# Designing a nanobody against a secreted Pseudonocardiaceae protein

Target, a secreted protein from Pseudonocardiaceae (possibly one domain of it): MTIAKELSGRAKAMLRAVAAGRGELSGGREPDLYVDGLPCCDQMVTHDLVRAGLLRARRAVGLDERSDAELTDAGRAAIA

Starting nanobody, numbered sequentially along the chain: QVQLVESGGGLAKPGGSLRLSCVATGTILRKYNVGWYRQAPGKDRELVAEILIVGTTIYADSVKGRFTISRDDAKNAVYLQMSDLKSEDTAVYYCNIKRYPGGGPSSEVLEYWGQGTRVTVSS

Folding the sequences together gives this model.
């Protein structure tokens, strides 16, 4: 039997910040999350949330640009 | 060339158990959301259970408490332990892996499916 973990408190907090309209994602295949204009301290969590399909950018942008971040339907469900 | 090979399906009686296995080659399962879907005759394919990259486990309400999904990263495999089987569990069960390789607005997904393994629950 494999014990699965709930979404971490840090991950939930990051998703809640995005839901509140406070998040931006950089472009590229490894986007970084900015909250209130500041980079999050743990971008490994950001990358996992994007790869899992919980978090995405509203617009496609270049590597030195940022888009507003948004939750997917799955991301919203994960913090409901 | 990613391949997913399911096994473990078959015939069971109500109240019985089966264990489904899915072994991946050509990729590493740790990089993906991994899960099981099923499709009964005349119905749409539906999620049964999934382990997200972030470790969260999701179950359909109809199987919660009866089915357990697990993964073995060393064997590159995902499993579905099915217990207390019911006739409504009769379906073809499909192994699925997926990830979202970019953070952009389009719903691009890198997704692979197995061929399916049939589960029949009847008295």
């Amino acid at each position: 039997m494999t014990i699965a973990k709930e979404l971490s408190g840090r991950a939930k907090a990051m998703l809640r910040a995005v839901a509140a309209g406070r998040g931006e994602l950089s472009g590229g295949r490894e986007p970084d999350l900015y909250v209130d204009g500041l980079p999050c301290c743990d971008q490994m969590v950001t990358h996992d949330l994007v790869r899992a399909g919980l978090l995405r950018a509203r617009r496609a942008v270049g590597l030195d640009e940022r888009s507003d971040a948004e939750l997917t339907d799955a991301g919203r469900a994960a913090i409901a | 060339q990613v391949q997913l090979v399911e096994s473990g399906g078959g015939l069971a009686k109500p109240g019985g158990s089966l264990r489904l296995s899915c072994v991946a080659t050509g990729t590493i399962l740790r990089k993906y959301n991994v899960g099981w879907y099923r499709q009964a005759p005349g119905k749409d394919r539906e999620l049964v259970a999934e382990i997200l990259i972030v470790g969260t486990t999701i179950y359909a309400d109809s199987v919660k408490g009866r089915f357990t999904i697990s993964r073995d990263d060393a064997k590159n495999a995902v499993y579905l332990q099915m217990s207390d089987l019911k006739s409504e569990d009769t379906a073809v069960y499909y192994c699925n892996i997926k990830r979202y390789p970019g953070g952009g607005p389009s719903s691009e997904v890198l997704e692979y499916w197995g061929q399916g393994t049939r589960v029949t629950v009847s008295s």

All structures and outcomes here are computed predictions, untested by experiment.

## Trial 1

Problem: The binder's CDR3 residue Tyr100 lies against target Arg51, Ala52 and Gly53, while Gly104 grazes target Arg56 and Ala57. Are p.Tyr100Asn and p.Gly104Gln predicted to make this binder stickier?

Solution: No, less sticky. The model finds no reliable pose. Losing the aromatic ring may cost packing, though either mutation could be responsible.

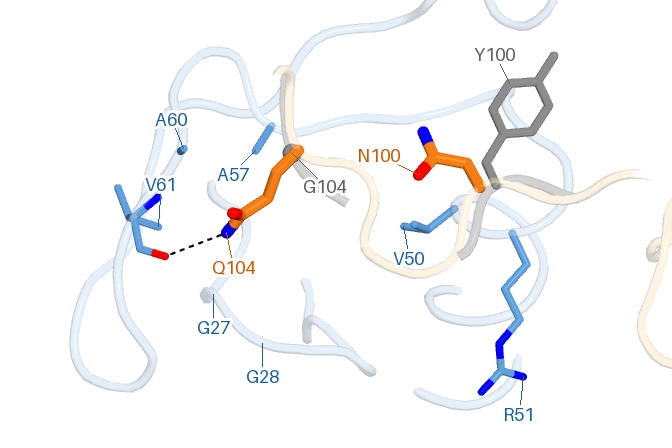
Mutations p.Tyr100Asn and p.Gly104Gln near target Arg51 and Ala57, with old side chains gray, new ones orange and target residues blue. The close-ups each come from a single predicted structure, whose polar contacts are dashed; the text follows the consensus of the predictions, so the two can differ.

## Trial 2

Problem: Binder Thr56, in CDR2, brushes target Lys5, Glu6 and Leu7. Would p.Thr56Arg give a stronger or a weaker predicted binder?

Solution: Much weaker, it seems. No dependable pose emerges. Arginine may be too bulky here, or repelled by target Lys5.

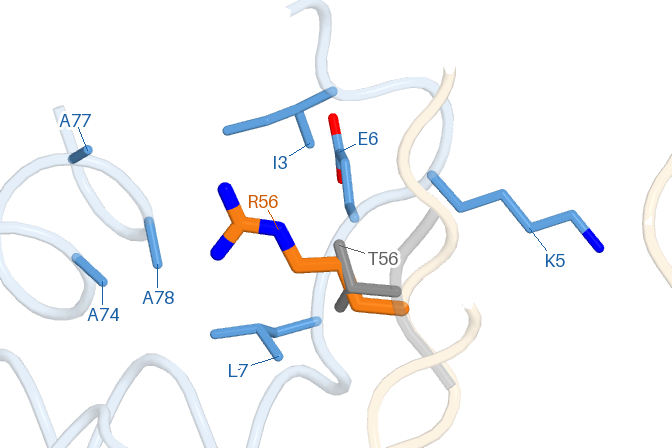
Mutation p.Thr56Arg near target Ile3, Lys5, Glu6 and Leu7.

## Trial 3

Problem: Binder Gly103 forms a backbone hydrogen bond with target Ala57. Hypothetically, would p.Gly103Ser make predicted binding worse or better?

Solution: Neither. Serine bonds to the backbone of target Gly28 instead, and binder Pro105 leaves target Ala60. The changes apparently cancel, and the starting design remains the current lead.

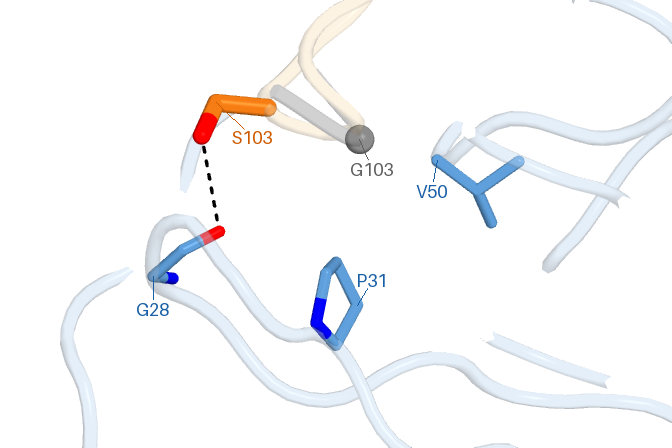
Mutation p.Gly103Ser near target Gly28, Pro31 and Val50.

## Trial 4

Problem: Binder Ile53, in CDR2, nestles against target Asp48, Arg51 and Ala52 on a helix. Does p.Ile53Met make the binder stickier in the model?

Solution: No, less sticky. Methionine misses target Asp48, and binder Arg99 stops packing against target Arg51. Isoleucine's particular branched shape probably fits this surface better.

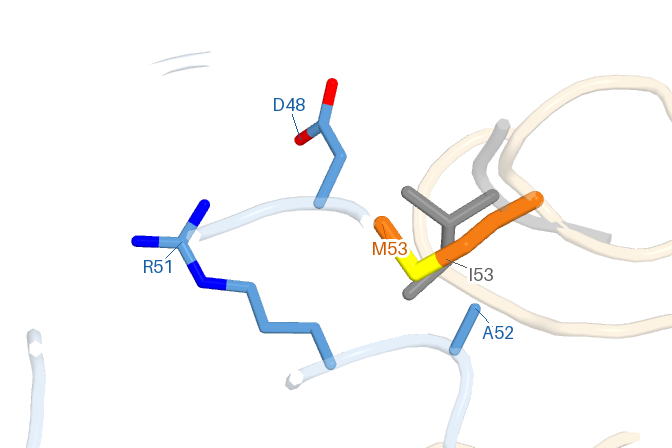
Mutation p.Ile53Met beside target Asp48, Arg51 and Ala52.

## Trial 5

Problem: Binder Thr57 skims target Ala4 and Lys5, and Gly103 bonds to target Ala57. Would p.Thr57Arg with p.Gly103Asp be a stronger or a weaker candidate for binding?

Solution: Weaker, the model suggests, and its placement is uncertain. Positive charge near target Lys5 may hurt, but the aspartate could too.

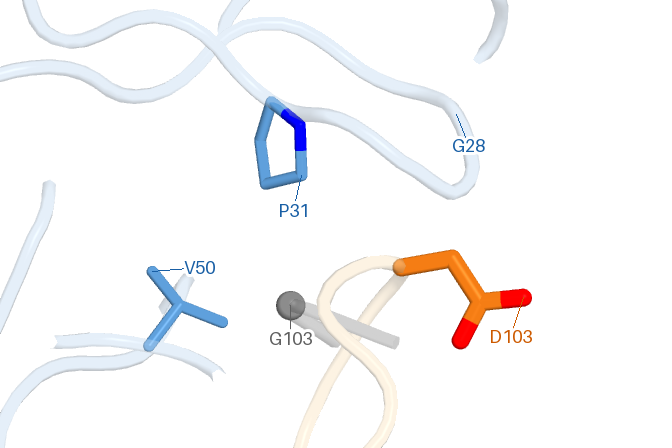
Mutation p.Gly103Asp near target Gly28, Pro31 and Val50.

## Trial 6

Problem: Binder Gly55 just reaches target Lys5, while Ser107 in CDR3 has no lasting contact. Would p.Gly55Val with p.Ser107Ile make computed binding worse or better?

Solution: Worse. No convincing pose explains why. Valine might strain a backbone shape that glycine allows, although its effect is not isolated.

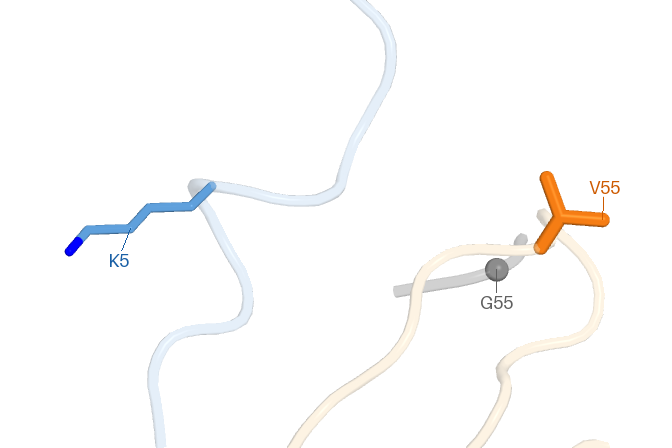
Mutation p.Gly55Val near target Lys5.

## Trial 7

Problem: Binder Gly55 borders target Lys5, and Pro105 rests on the target's Arg58, Arg59 and Ala60 loop. Are p.Gly55Arg and p.Pro105Gly expected to make the binder stickier?

Solution: No, less sticky, with no trustworthy pose. Arginine could repel the lysine, while glycine gives up proline's packing and stiffness.

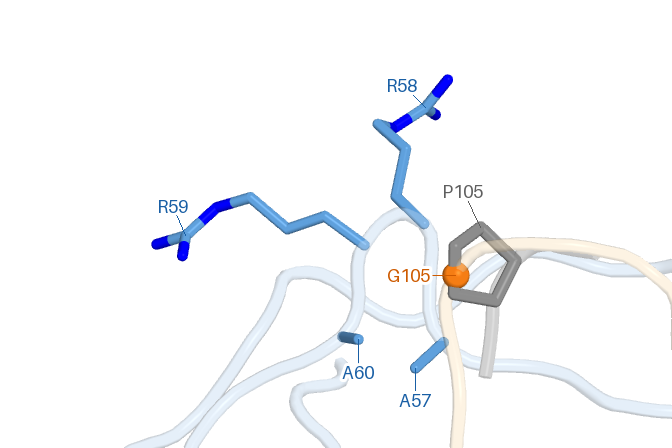
Mutation p.Pro105Gly beside target Ala57, Arg58, Arg59 and Ala60.

## Trial 8

Problem: Binder Gly55 and Gly104 make only glancing contacts, with target Lys5 and with target Arg56 and Ala57 respectively. Would p.Gly55Asp with p.Gly104Ala give a stronger or a weaker predicted binder?

Solution: Stronger, it seems, and this becomes the current lead. Binder Ala104 takes over from Pro105 against target Ala60. Asp55 only grazes target Lys5, but offers a complementary charge. Either mutation could supply the gain.

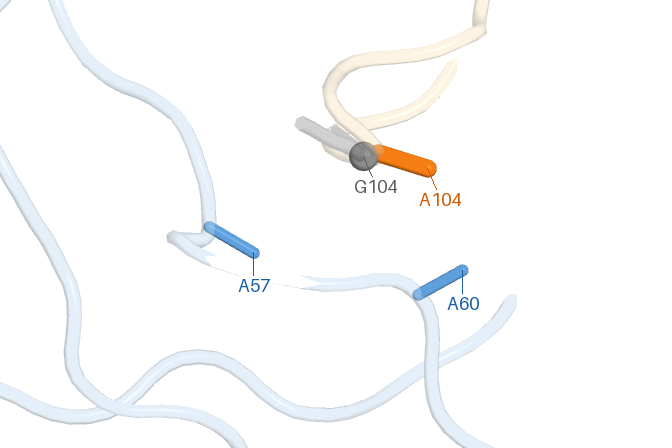
Mutation p.Gly104Ala near target Ala57 and Ala60.

## Trial 9

Problem: The current lead's Asp55 sits lightly against target Lys5. Hypothetically, would p.Asp55Phe make modelled binding worse or better?

Solution: Worse. Phenylalanine finds no stable contact. This single mutation suggests that a negative charge serves better beside the lysine than a hydrophobic ring.

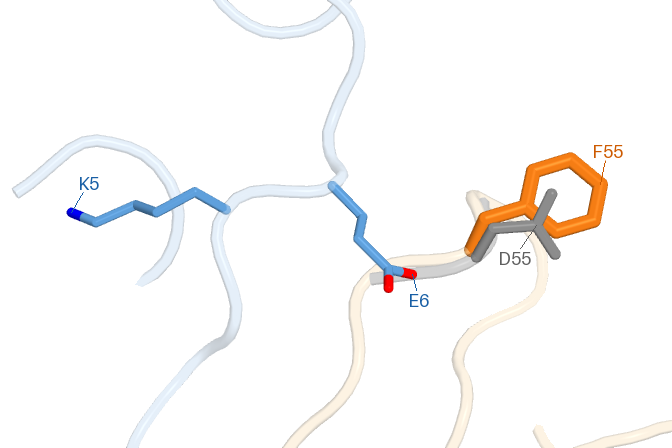
Mutation p.Asp55Phe near target Lys5 and Glu6.

## Trial 10

Problem: Binder Ile53 covers target Asp48, Arg51 and Ala52, while Gly102 brushes target Gly28, Arg29, Pro31 and Val50. Do p.Ile53Leu and p.Gly102Ala make the binder stickier in the model?

Solution: No, far less sticky, and no reliable pose remains. Leucine branches differently and may fit poorly, or the added methyl may crowd CDR3.

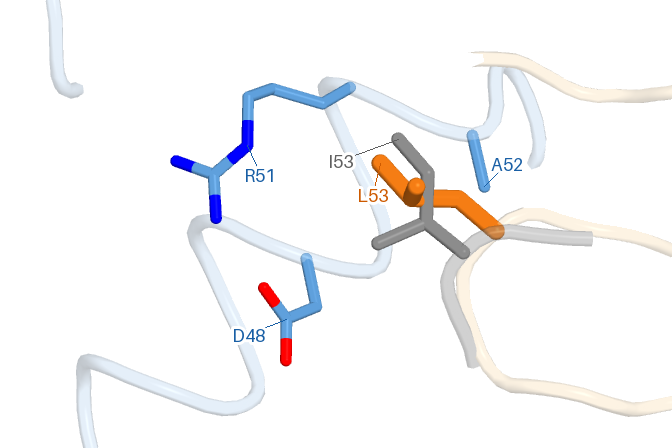
Mutation p.Ile53Leu beside target Asp48, Arg51 and Ala52.

## Trial 11

Problem: Binder Tyr59, in CDR2, pairs backbones with target Thr2 and leans on target Ala4; Gly103 bonds to target Ala57. Would p.Tyr59Thr with p.Gly103Met be a stronger or a weaker candidate for binding?

Solution: Weaker, by prediction. Threonine keeps the backbone bond but loses target Ala4. Methionine displaces binder Ala104 from target Ala60, and its neighbors take over bonding to target Ala57. Lost ring packing or the rearranged loop could be the cause.

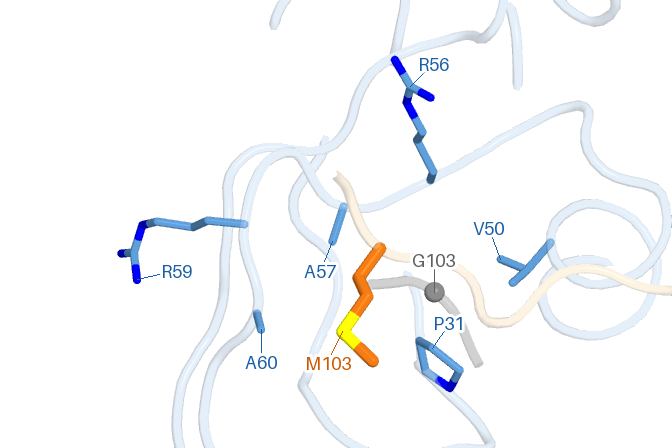
Mutation p.Gly103Met among target Pro31, Val50, Ala57 and Ala60.

## Trial 12

Problem: In the current lead, Thr57 pairs backbones with target Ala4 and Lys5, also packing and hydrogen bonding against the latter. Would p.Thr57Ala make predicted binding worse or better?

Solution: Worse. Alanine scarcely reaches either residue. Binder Asp55 and Thr56 pick up bonds to target Lys5, but binder Tyr59 loses target Thr2, and binder Leu47 and Ile58 release target Met1. Threonine favors extended backbones and probably keeps the paired strands aligned.

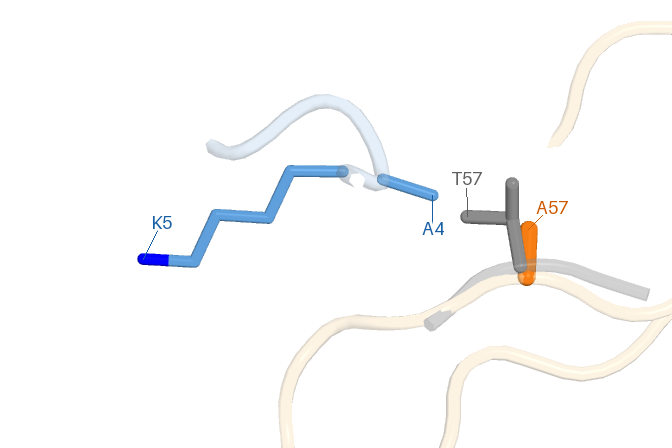
Mutation p.Thr57Ala beside target Ala4 and Lys5.

## Trial 13

Problem: Binder Pro101, in CDR3, has no persistent target contact. Is p.Pro101Met predicted to make the binder stickier?

Solution: Yes, stickier, and it joins the current lead. Methionine merely brushes target Arg29, and binder Thr57 loses its side-chain bond to target Lys5, so contacts do not explain the gain. Removing proline may let the loop relax.

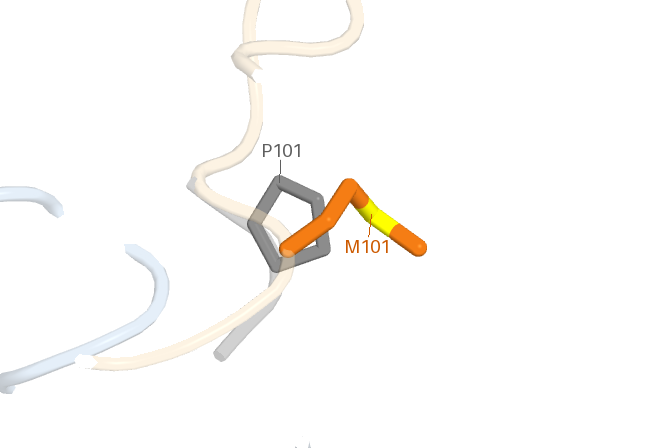
Mutation p.Pro101Met, with no target residue near enough to draw.

## Trial 14

Problem: Binder Ala104 rests against target Ala60. Would p.Ala104Ile give a stronger or a weaker predicted binder?

Solution: Weaker, it seems. Isoleucine keeps that contact and binder Pro105 gains target Ala57, while binder Thr57 trades its backbone bond with target Lys5 for a side-chain one. The cause is unclear, but extra bulk may shift the binder.

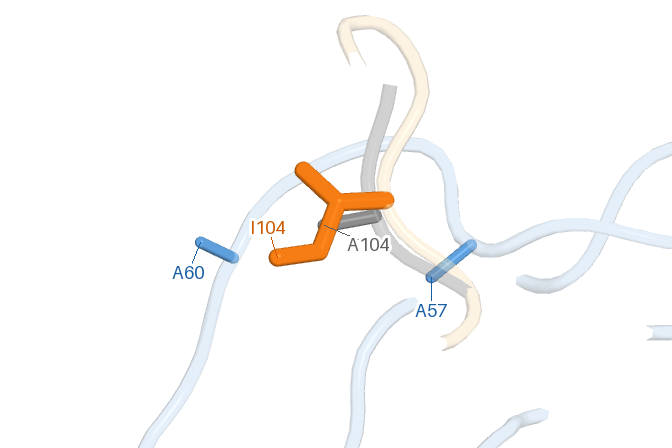
Mutation p.Ala104Ile near target Ala57 and Ala60.

## Trial 15

Problem: In CDR2, binder Leu52 meets target Leu54, and Asp55 now lies against target Lys5. Hypothetically, would p.Leu52Thr with p.Asp55Phe make computed binding worse or better?

Solution: Worse. Threonine contacts target Ala52 instead, phenylalanine lies on target Lys5, and binder Thr57 loses its backbone bond there. Phenylalanine was already unfavorable alone, so the cost of separating the leucines is uncertain.

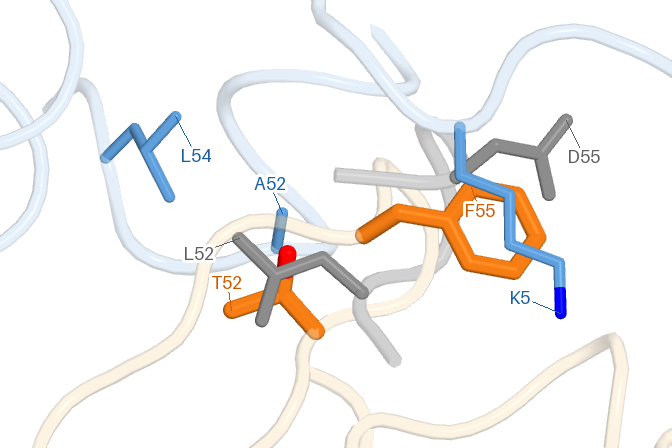
Mutations p.Leu52Thr and p.Asp55Phe near target Lys5, Ala52 and Leu54.

## Trial 16

Problem: Binder Asp55 contacts target Lys5, while Thr56 only skims target Ile3, Lys5, Glu6 and Leu7. Do p.Asp55Glu and p.Thr56Gln make the binder stickier in the model?

Solution: Yes, stickier, and both enter the current lead. Glutamate forms a salt bridge with target Lys5. Glutamine settles against target Ile3, Leu7 and Ala78, hydrogen bonding to the Ala78 backbone. Longer reach plausibly helps both, though their shares are unknown.

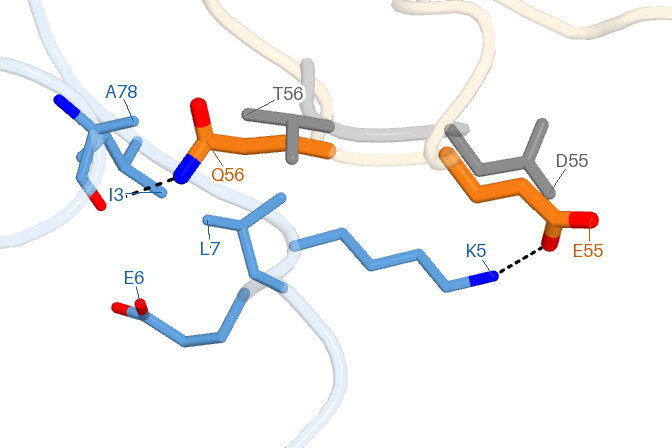
Mutations p.Asp55Glu and p.Thr56Gln among target Ile3, Lys5, Leu7 and Ala78.

## Trial 17

Problem: Binder Glu55 pairs with target Lys5, and Gln56 engages target Ile3, Leu7 and Ala78. Would p.Glu55Phe with p.Gln56Ser be a stronger or a weaker candidate for binding?

Solution: Much weaker, the model suggests. Both replacements make only faint contact, and binder Leu47 and Asp61 release target Met1. Phenylalanine cannot form the salt bridge, and serine is probably too short to reach target Ala78.

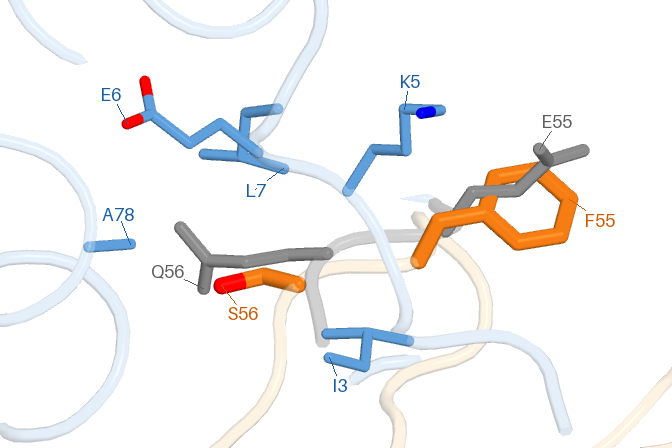
Mutations p.Glu55Phe and p.Gln56Ser near target Ile3, Lys5, Leu7 and Ala78.

## Trial 18

Problem: Binder Tyr59 holds target Thr2 and Ala4, while Gly102 grazes target Gly28, Arg29 and Val50. Would p.Tyr59Arg with p.Gly102Glu make predicted binding worse or better?

Solution: Far worse, with no credible pose. Arginine may replace the ring poorly, or glutamate may not fit where glycine does.

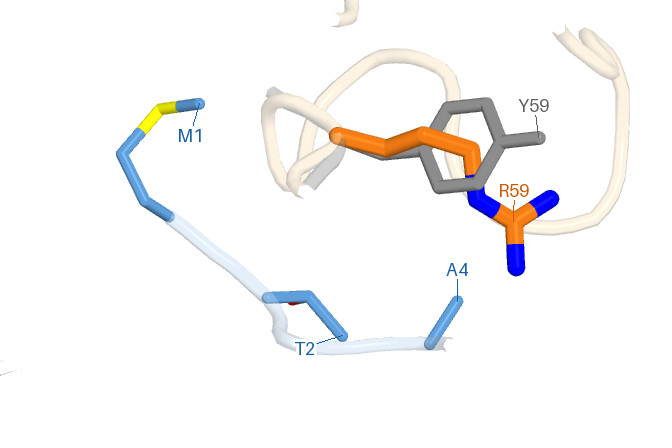
Mutation p.Tyr59Arg near target Met1, Thr2 and Ala4, with the variant superimposed on the earlier design's pose.

## Trial 19

Problem: Binder Glu55 forms a salt bridge with target Lys5, and Pro105 lies on target Arg58 and Arg59. Are p.Glu55Leu and p.Pro105Gly expected to make the binder stickier?

Solution: No, far less sticky. Leucine hardly meets the lysine, and binder Gln56 loses its bond to target Ala78. Glycine gains a backbone bond with target Ala57, which apparently cannot offset the lost charge pairing and packing.

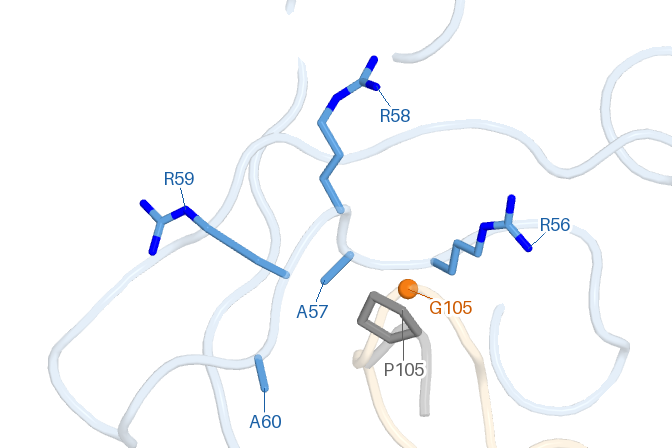
Mutation p.Pro105Gly beside target Ala57, Arg58 and Arg59.

## What the predictions favor

The best design comes from trial 16 and carries p.Gly55Glu, p.Thr56Gln, p.Pro101Met and p.Gly104Ala. Its predicted binding is far better than the start's, with moderate confidence in the interface.

Final sequence: QVQLVESGGGLAKPGGSLRLSCVATGTILRKYNVGWYRQAPGKDRELVAEILIVEQTIYADSVKGRFTISRDDAKNAVYLQMSDLKSEDTAVYYCNIKRYMGGAPSSEVLEYWGQGTRVTVSS

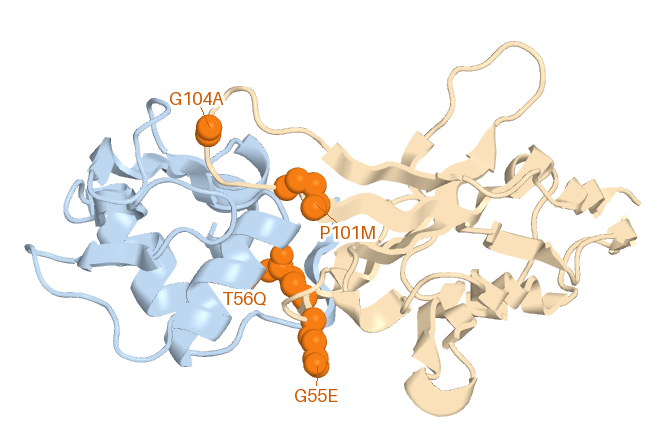
The final complex, with the target pale blue, the binder pale orange and side chains that differ from the start as orange spheres.

The predictions favor a CDR2 that pairs with the target's first strand through binder Thr57 and Tyr59, with nearby framework residues covering target Met1 and Thr2. Beside these, they favor an acid at binder position 55 for target Lys5, and a long, neutral hydrogen-bonding side chain at 56 to reach target Ala78.

Around the target's Asp48 to Leu54 stretch, the best model uses hydrophobic binder Leu52, Ile53 and Val54, plus aromatic Tyr100. In CDR3, the predictions favor methionine over proline at 101, small residues at 102 to 104, and Pro105 against target Arg58 and Arg59.

On the binder, the clearest changes to avoid are methionine at 53, phenylalanine at 55, arginine at 56, alanine at 57 and isoleucine at 104, each predicted to weaken binding alone. The case against replacing Leu52, Tyr59, Tyr100, Gly102 or Pro105 is less certain, because it rests on paired mutations.